Scientist: The target is the ferric uptake regulation protein of Brucella abortus biovar 1.

Target sequence: MNKPYTKPDYEQELRRAGVRITRPRRIILNILNETEDHPDALEIFRRAVEEDDSISLSTVYRTMKLLEERGAIHRHAFAGGPSRFEQASGAHHDHIIDMDSGDVVEFHSDKIEKLQEEIARSLGFEIVHHRLELYCKKLKS

Starting binder: PTEEEKRRIYRGFLRFAAVYFADLDRKFERGRERGRIEEAFAEVDADLDELEALERRVMAILAQ

Colleague: Every structure and binding outcome here is predicted rather than measured.

Scientist: In the first round, are the binder mutations Ala17→Met and Leu51→Ile an upgrade? The original residues, on helices 1 and 2 respectively, only graze target Leu57.

Colleague: No, they're a predicted downgrade, so the starting binder remains the reference. No reliable binding arrangement emerges, and neither mutation can be blamed alone.

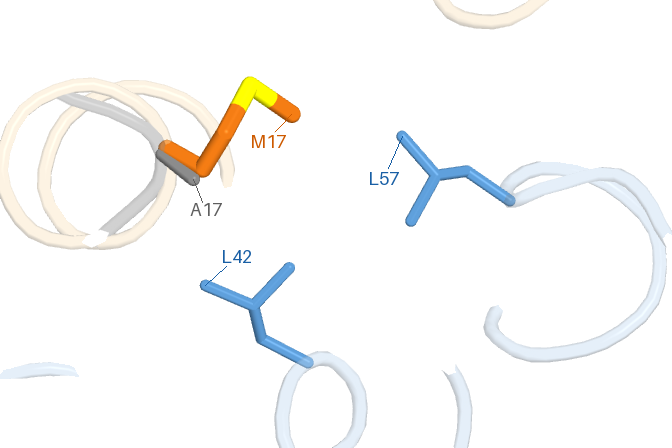
Ala17→Met is shown near target Leu42 and Leu57, with the old side chain gray, the new one orange and target residues blue. In every panel, a dashed line is a polar contact in that particular model; the text follows the consensus of the predictions, so the two can differ.

Scientist: How does Leu24→Asp compare? This helix 1 leucine rests against target Tyr61.

Colleague: It probably underperforms the reference by far. The binder can't be placed confidently, perhaps because burying a charge against the aromatic ring is costly.

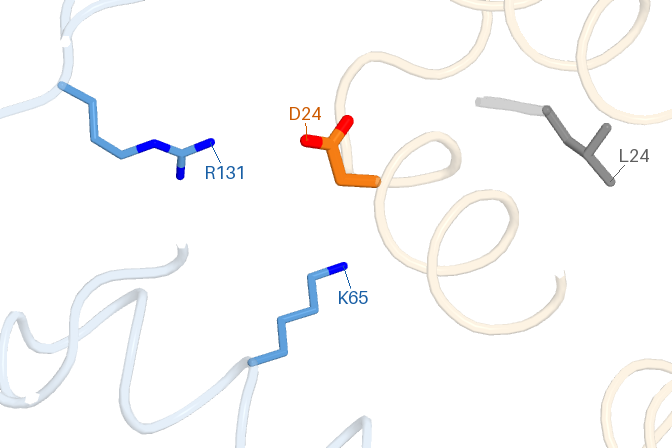
Leu24→Asp is shown with target Lys65 and Arg131.

Scientist: Does Leu48→Tyr improve affinity? The leucine, on helix 2, contacts target Tyr61 and Arg62.

Colleague: No, predicted affinity is poorer, with no dependable pose. The larger ring may not fit there.

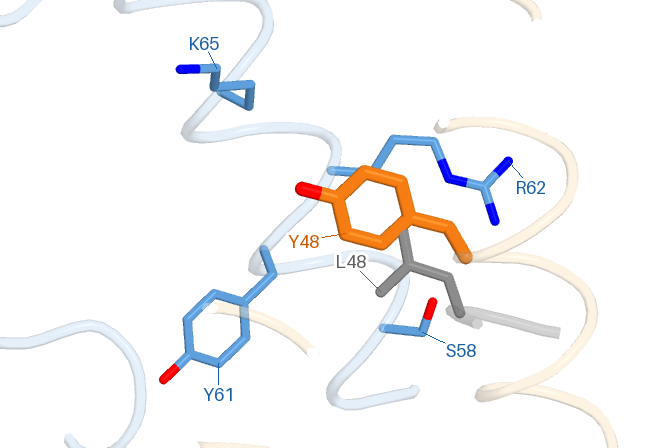
Leu48→Tyr is shown with target Ser58, Tyr61, Arg62 and Lys65.

Scientist: Are Tyr10→Val and Arg32→Lys on helix 1 an upgrade? Tyr10 brushes target Phe45, and Arg32 sits near the target's similarly charged Arg75.

Colleague: No, they're a predicted sideways move and aren't kept. Val10 has no stable contact, while Lys32 forms a salt bridge with target Glu69. Packing gains and losses elsewhere may cancel out.

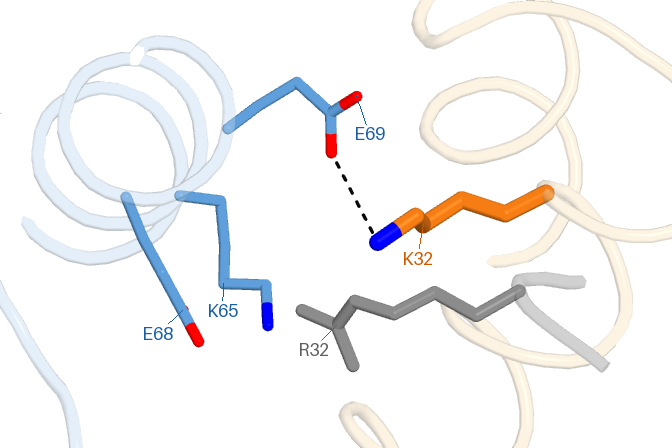
Arg32→Lys is shown with target Lys65, Glu68 and Glu69.

Scientist: Evaluate Phe41→Tyr on helix 2, where the ring lies against target Lys65 and Glu69.

Colleague: It's predicted to outperform the reference, and replaces it. Tyrosine keeps both partners, while binder Glu55 gains a hydrogen bond to the target's Ser58 backbone and binder Leu14 leaves target Phe45. The local contacts don't explain the gain.

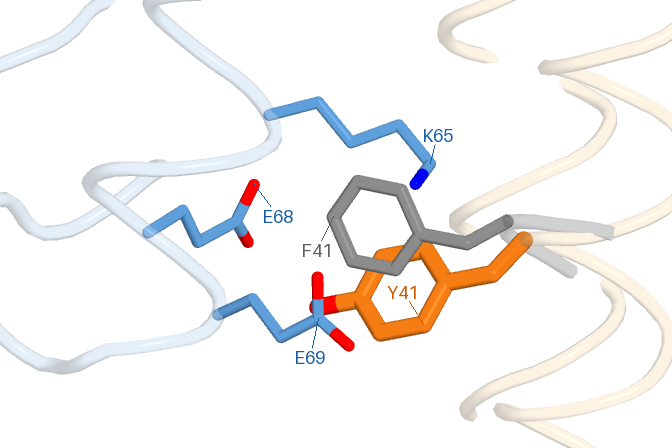
Phe41→Tyr is shown with target Lys65, Glu68 and Glu69.

Scientist: Is Arg36→Thr an upgrade? This loop residue has no lasting contact with the target.

Colleague: No, it's a slight predicted downgrade. Threonine has none either, so the effect may be indirect: binder Ala17 and Glu55 lose packing against target Leu57.

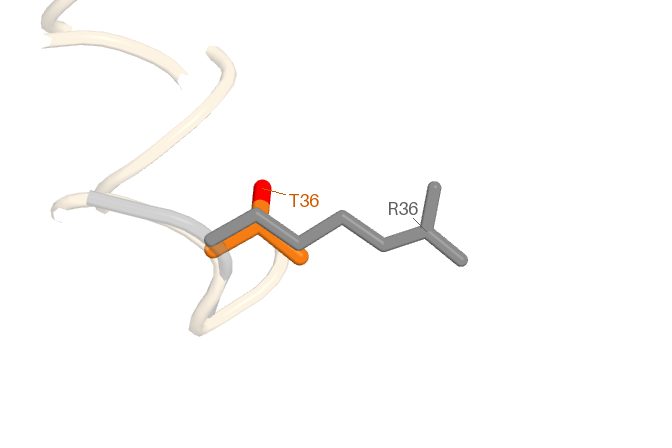
Arg36→Thr is shown, with no target residue close enough to draw.

Scientist: How does Leu24→Met fare, at the contact with target Tyr61?

Colleague: It probably underperforms the reference. Methionine still touches that ring, but binder Asp45 loses its salt bridge to target Arg62. With aspartate also worse at 24, leucine's shape may matter alongside its hydrophobicity.

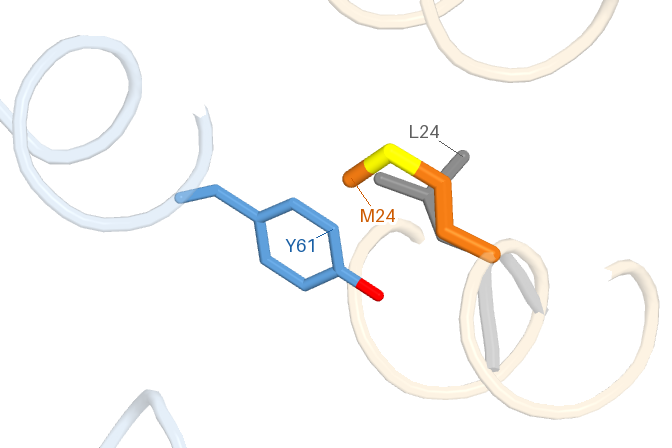
Leu24→Met is shown with target Tyr61.

Scientist: Does Tyr10→Phe give better affinity? The tyrosine only skims target Phe45.

Colleague: No, modelled affinity is poorer. Phe10 does pack against that ring, but the binder shifts, and its Ala17 leaves target Leu57. The local gain may cost a better overall fit.

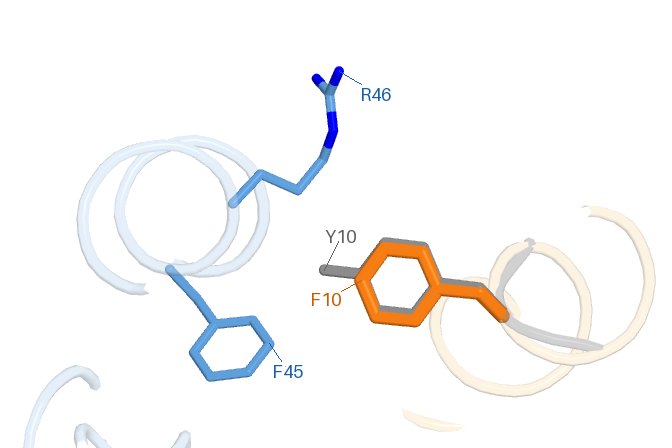
Tyr10→Phe is shown with target Phe45 and Arg46.

Scientist: Is Leu51→Phe an upgrade? In this reference, the leucine grazes target Ser58.

Colleague: No, it's a predicted sideways move, so leucine stays. Phe51 reaches target Leu57, but binder Ala17 loses that partner and binder Phe21 loses target Leu42, which suggests an even trade.

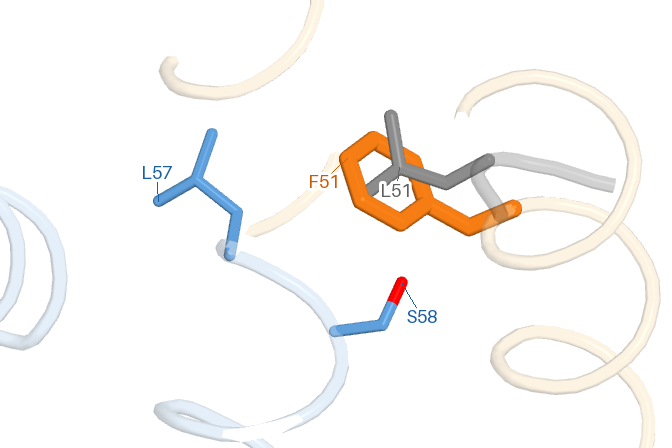
Leu51→Phe is shown with target Leu57 and Ser58.

Scientist: Evaluate Glu55→Asn on helix 2. The glutamate touches target Ser56 and Leu57, and hydrogen-bonds to the target's Leu57 backbone and Ser58 backbone and side chain.

Colleague: It probably underperforms the reference. Asparagine keeps the Ser56 contact and Leu57 bond but loses the Ser58 bonds. Glutamate's reach and charge may better suit the start of this target helix, where backbone amides tend to be exposed.

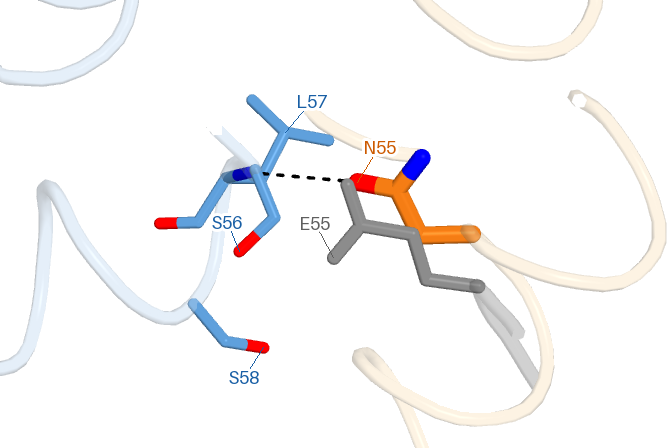
Glu55→Asn is shown with target Ser56, Leu57 and Ser58.

Scientist: Do Ala22→Met and Tyr41→Phe improve affinity? Ala22, on helix 1, has no steady partner, while Tyr41 contacts target Lys65 and Glu69.

Colleague: Yes, predicted affinity is better, and both enter the reference. Met22 reaches target Gly81 and Pro82, and Phe41 keeps the same partners. Covering that target loop may help, though this round alone can't separate the mutations.

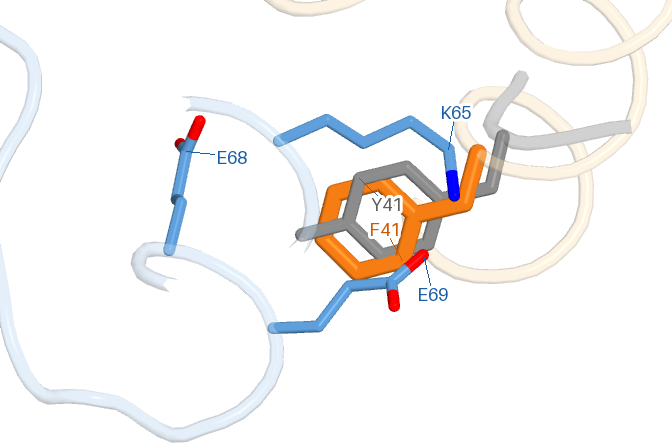
Tyr41→Phe is shown with target Lys65, Glu68 and Glu69.

Scientist: Is Asp25→Lys on helix 1 an upgrade? The aspartate forms a salt bridge with target Arg75 and hydrogen-bonds to the target's Tyr61 and Ser83 backbone.

Colleague: No, it's a large predicted downgrade, without a credible pose. Lysine presumably repels the arginine and can't accept those hydrogen bonds.

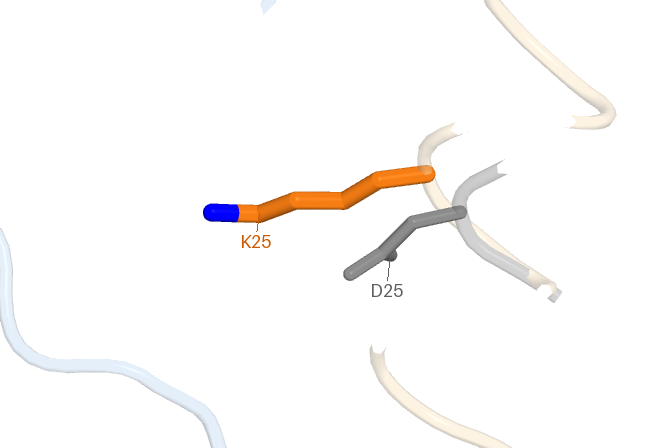
Asp25→Lys is shown, with no target residue close enough to draw.

Scientist: How do Ala18→Ile and Phe21→Leu on helix 1 compare? Ala18 brushes target Leu42, and Phe21 nestles among target Ala41, Leu42, Leu57 and Tyr61.

Colleague: They probably underperform the reference. Ile18 contacts target Leu42 and Pro82, and Leu21 contacts target Leu57, Tyr61 and Pro82. Leucine may fill this hydrophobic patch less well, but its effect isn't isolated.

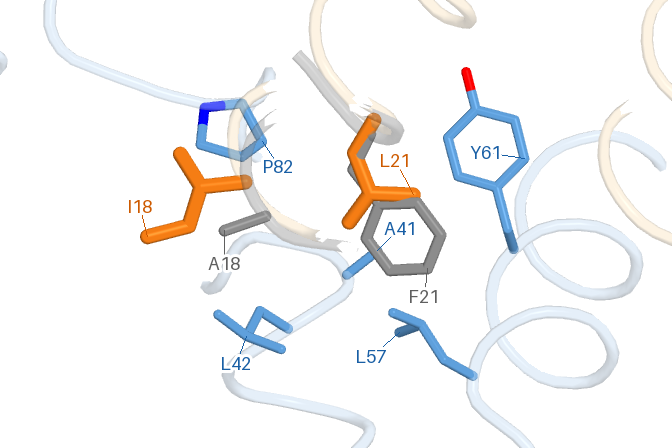
Phe21→Leu and Ala18→Ile are shown with target Ala41, Leu42, Leu57, Tyr61 and Pro82.

Scientist: Does Asp45→Gly give better affinity? This helix 2 aspartate forms salt bridges with target Arg62 and Lys65.

Colleague: No, expected affinity is far poorer, and the binder's placement becomes uncertain. Glycine removes the charge pairing and may also loosen the helix.

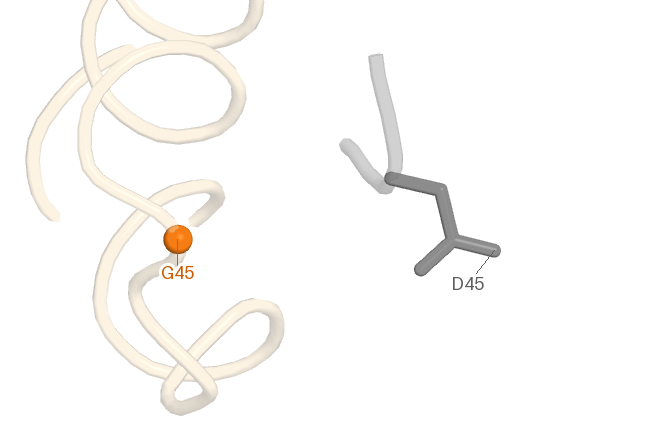
Asp45→Gly is shown, with no target residue close enough to draw.

Scientist: Is Asp25→Trp an upgrade? It replaces the aspartate linking target Tyr61, Arg75 and Ser83.

Colleague: No, it's a large predicted downgrade. Tryptophan lies against target Arg75, Phe78, Ala79, Arg84 and His129, and the binder shifts, pulling its Phe21 off target Ala41 and Leu42. Like lysine, it suggests this site needs a small acid.

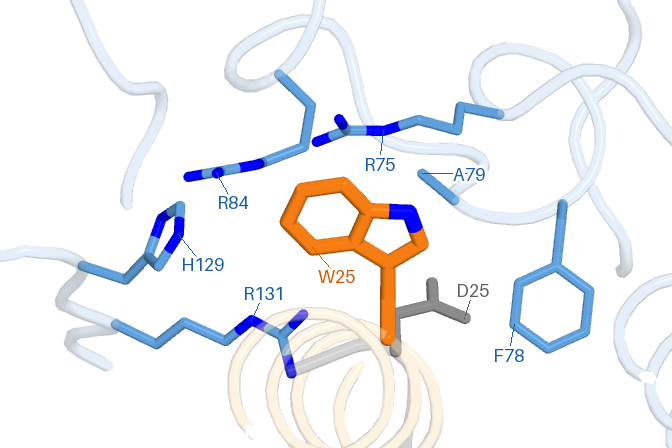
Asp25→Trp is shown with target Arg75, Phe78, Ala79, Arg84, His129 and Arg131.

Scientist: Evaluate Asp49→Trp on helix 2, where the aspartate pairs with target Arg62.

Colleague: It probably underperforms the reference by a wide margin. The binder docks differently, with Trp49 against target Arg84, Phe85, Ala88 and His129. Trading a salt bridge for a bulky ring may undermine the original arrangement.

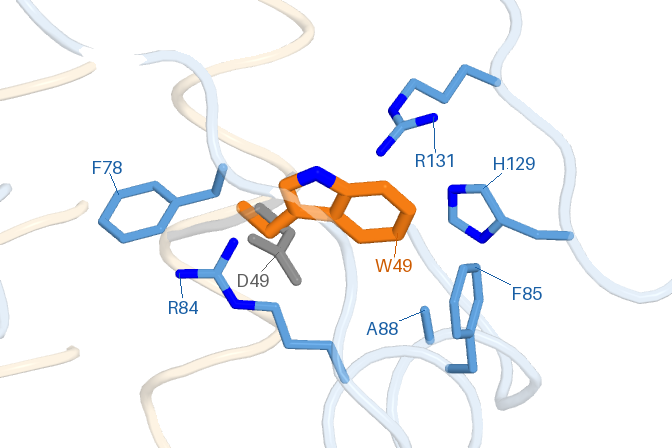
Asp49→Trp is shown with target Phe78, Arg84, Phe85, Ala88, His129 and Arg131.

Scientist: Does Phe28→Glu improve affinity? This helix 1 ring touches target Tyr61, Lys65 and Arg75.

Colleague: No, computed affinity is far poorer, and no convincing complex forms. Despite the positive charges nearby, this spot seems to prefer nonpolar packing, which the carbon stems of lysine and arginine allow.

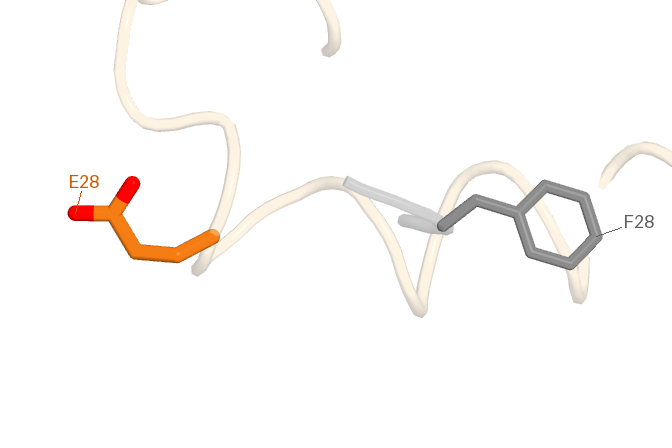
Phe28→Glu is shown, with no target residue close enough to draw.

Scientist: With binder Met22 present, is Phe41→Tyr an upgrade? The ring still rests on target Lys65 and Glu69.

Colleague: No, it's a predicted sideways move, so Phe41 stays. Tyrosine keeps the same partners. Since the rings are about equivalent here, Met22 likely supplies the gain in the earlier paired round.

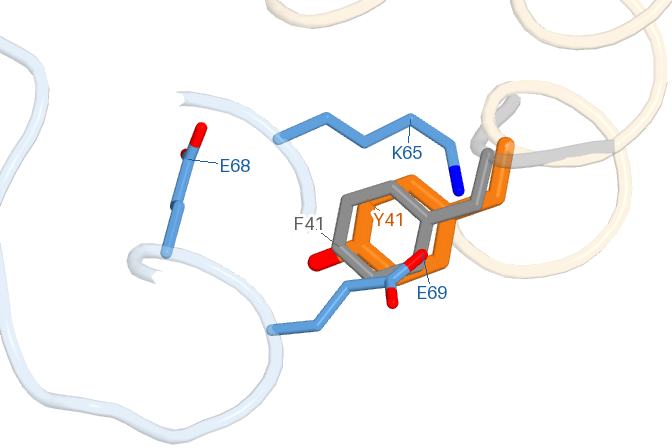
Phe41→Tyr is shown with target Lys65, Glu68 and Glu69.

Scientist: How does Phe28→Leu compare, replacing the ring against target Tyr61, Lys65 and Arg75?

Colleague: It's predicted to outperform the reference, and is kept. Leucine touches only Arg75, while binder Val44 gains contact with target Lys65. A smaller side chain that, unlike glutamate, stays nonpolar may let its neighbors settle better.

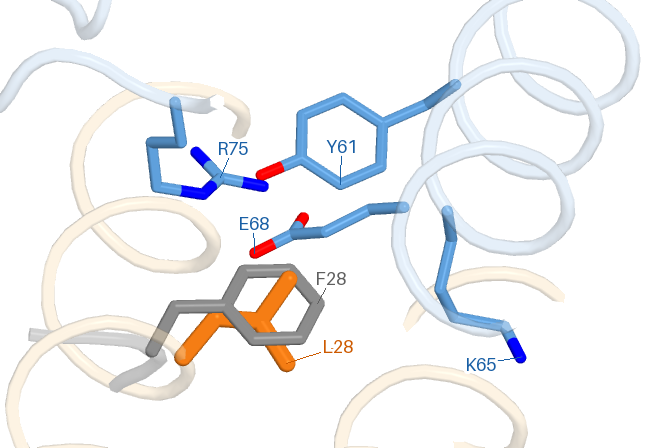
Phe28→Leu is shown with target Tyr61, Lys65, Glu68 and Arg75.

Scientist: Which design is best overall?

Colleague: The one carrying Ala22→Met and Phe28→Leu, which is predicted to bind far better than the start.

Final binder: PTEEEKRRIYRGFLRFAAVYFMDLDRKLERGRERGRIEEAFAEVDADLDELEALERRVMAILAQ

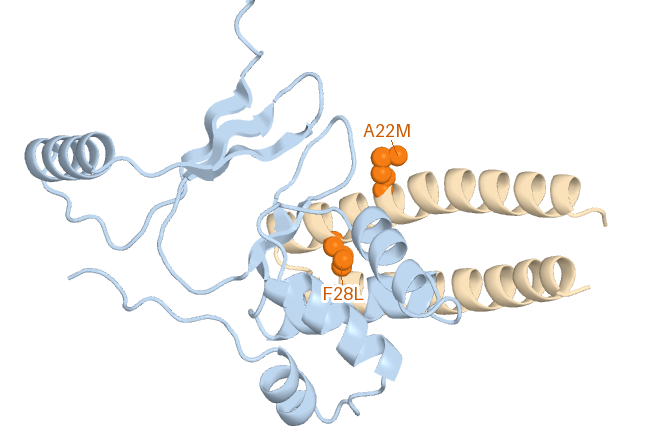
The final complex is shown with the target pale blue, the binder pale orange and side chains that differ from the start as orange spheres.

Scientist: What does this target want from a binder?

Colleague: The predictions favor a hydrophobic center, with binder Phe21, Leu24 and Leu48 around target Tyr61, and binder Phe13, Ala17 and Phe21 on target Leu57. They also favor binder Met22 over the target's Gly81 and Pro82, leucine at binder position 28, and either phenylalanine or tyrosine at 41.

Around that center they favor acids: binder Asp25 for target Arg75, Tyr61 and Ser83, binder Asp45 and Asp49 for target Arg62, and binder Glu55 for the target's Leu57 backbone. They argue against replacing those acids, putting an acid at binder position 24 or 28, or swapping the leucines at 24 and 48 for methionine and tyrosine, respectively. Extra packing isn't expected to help when it displaces existing contacts.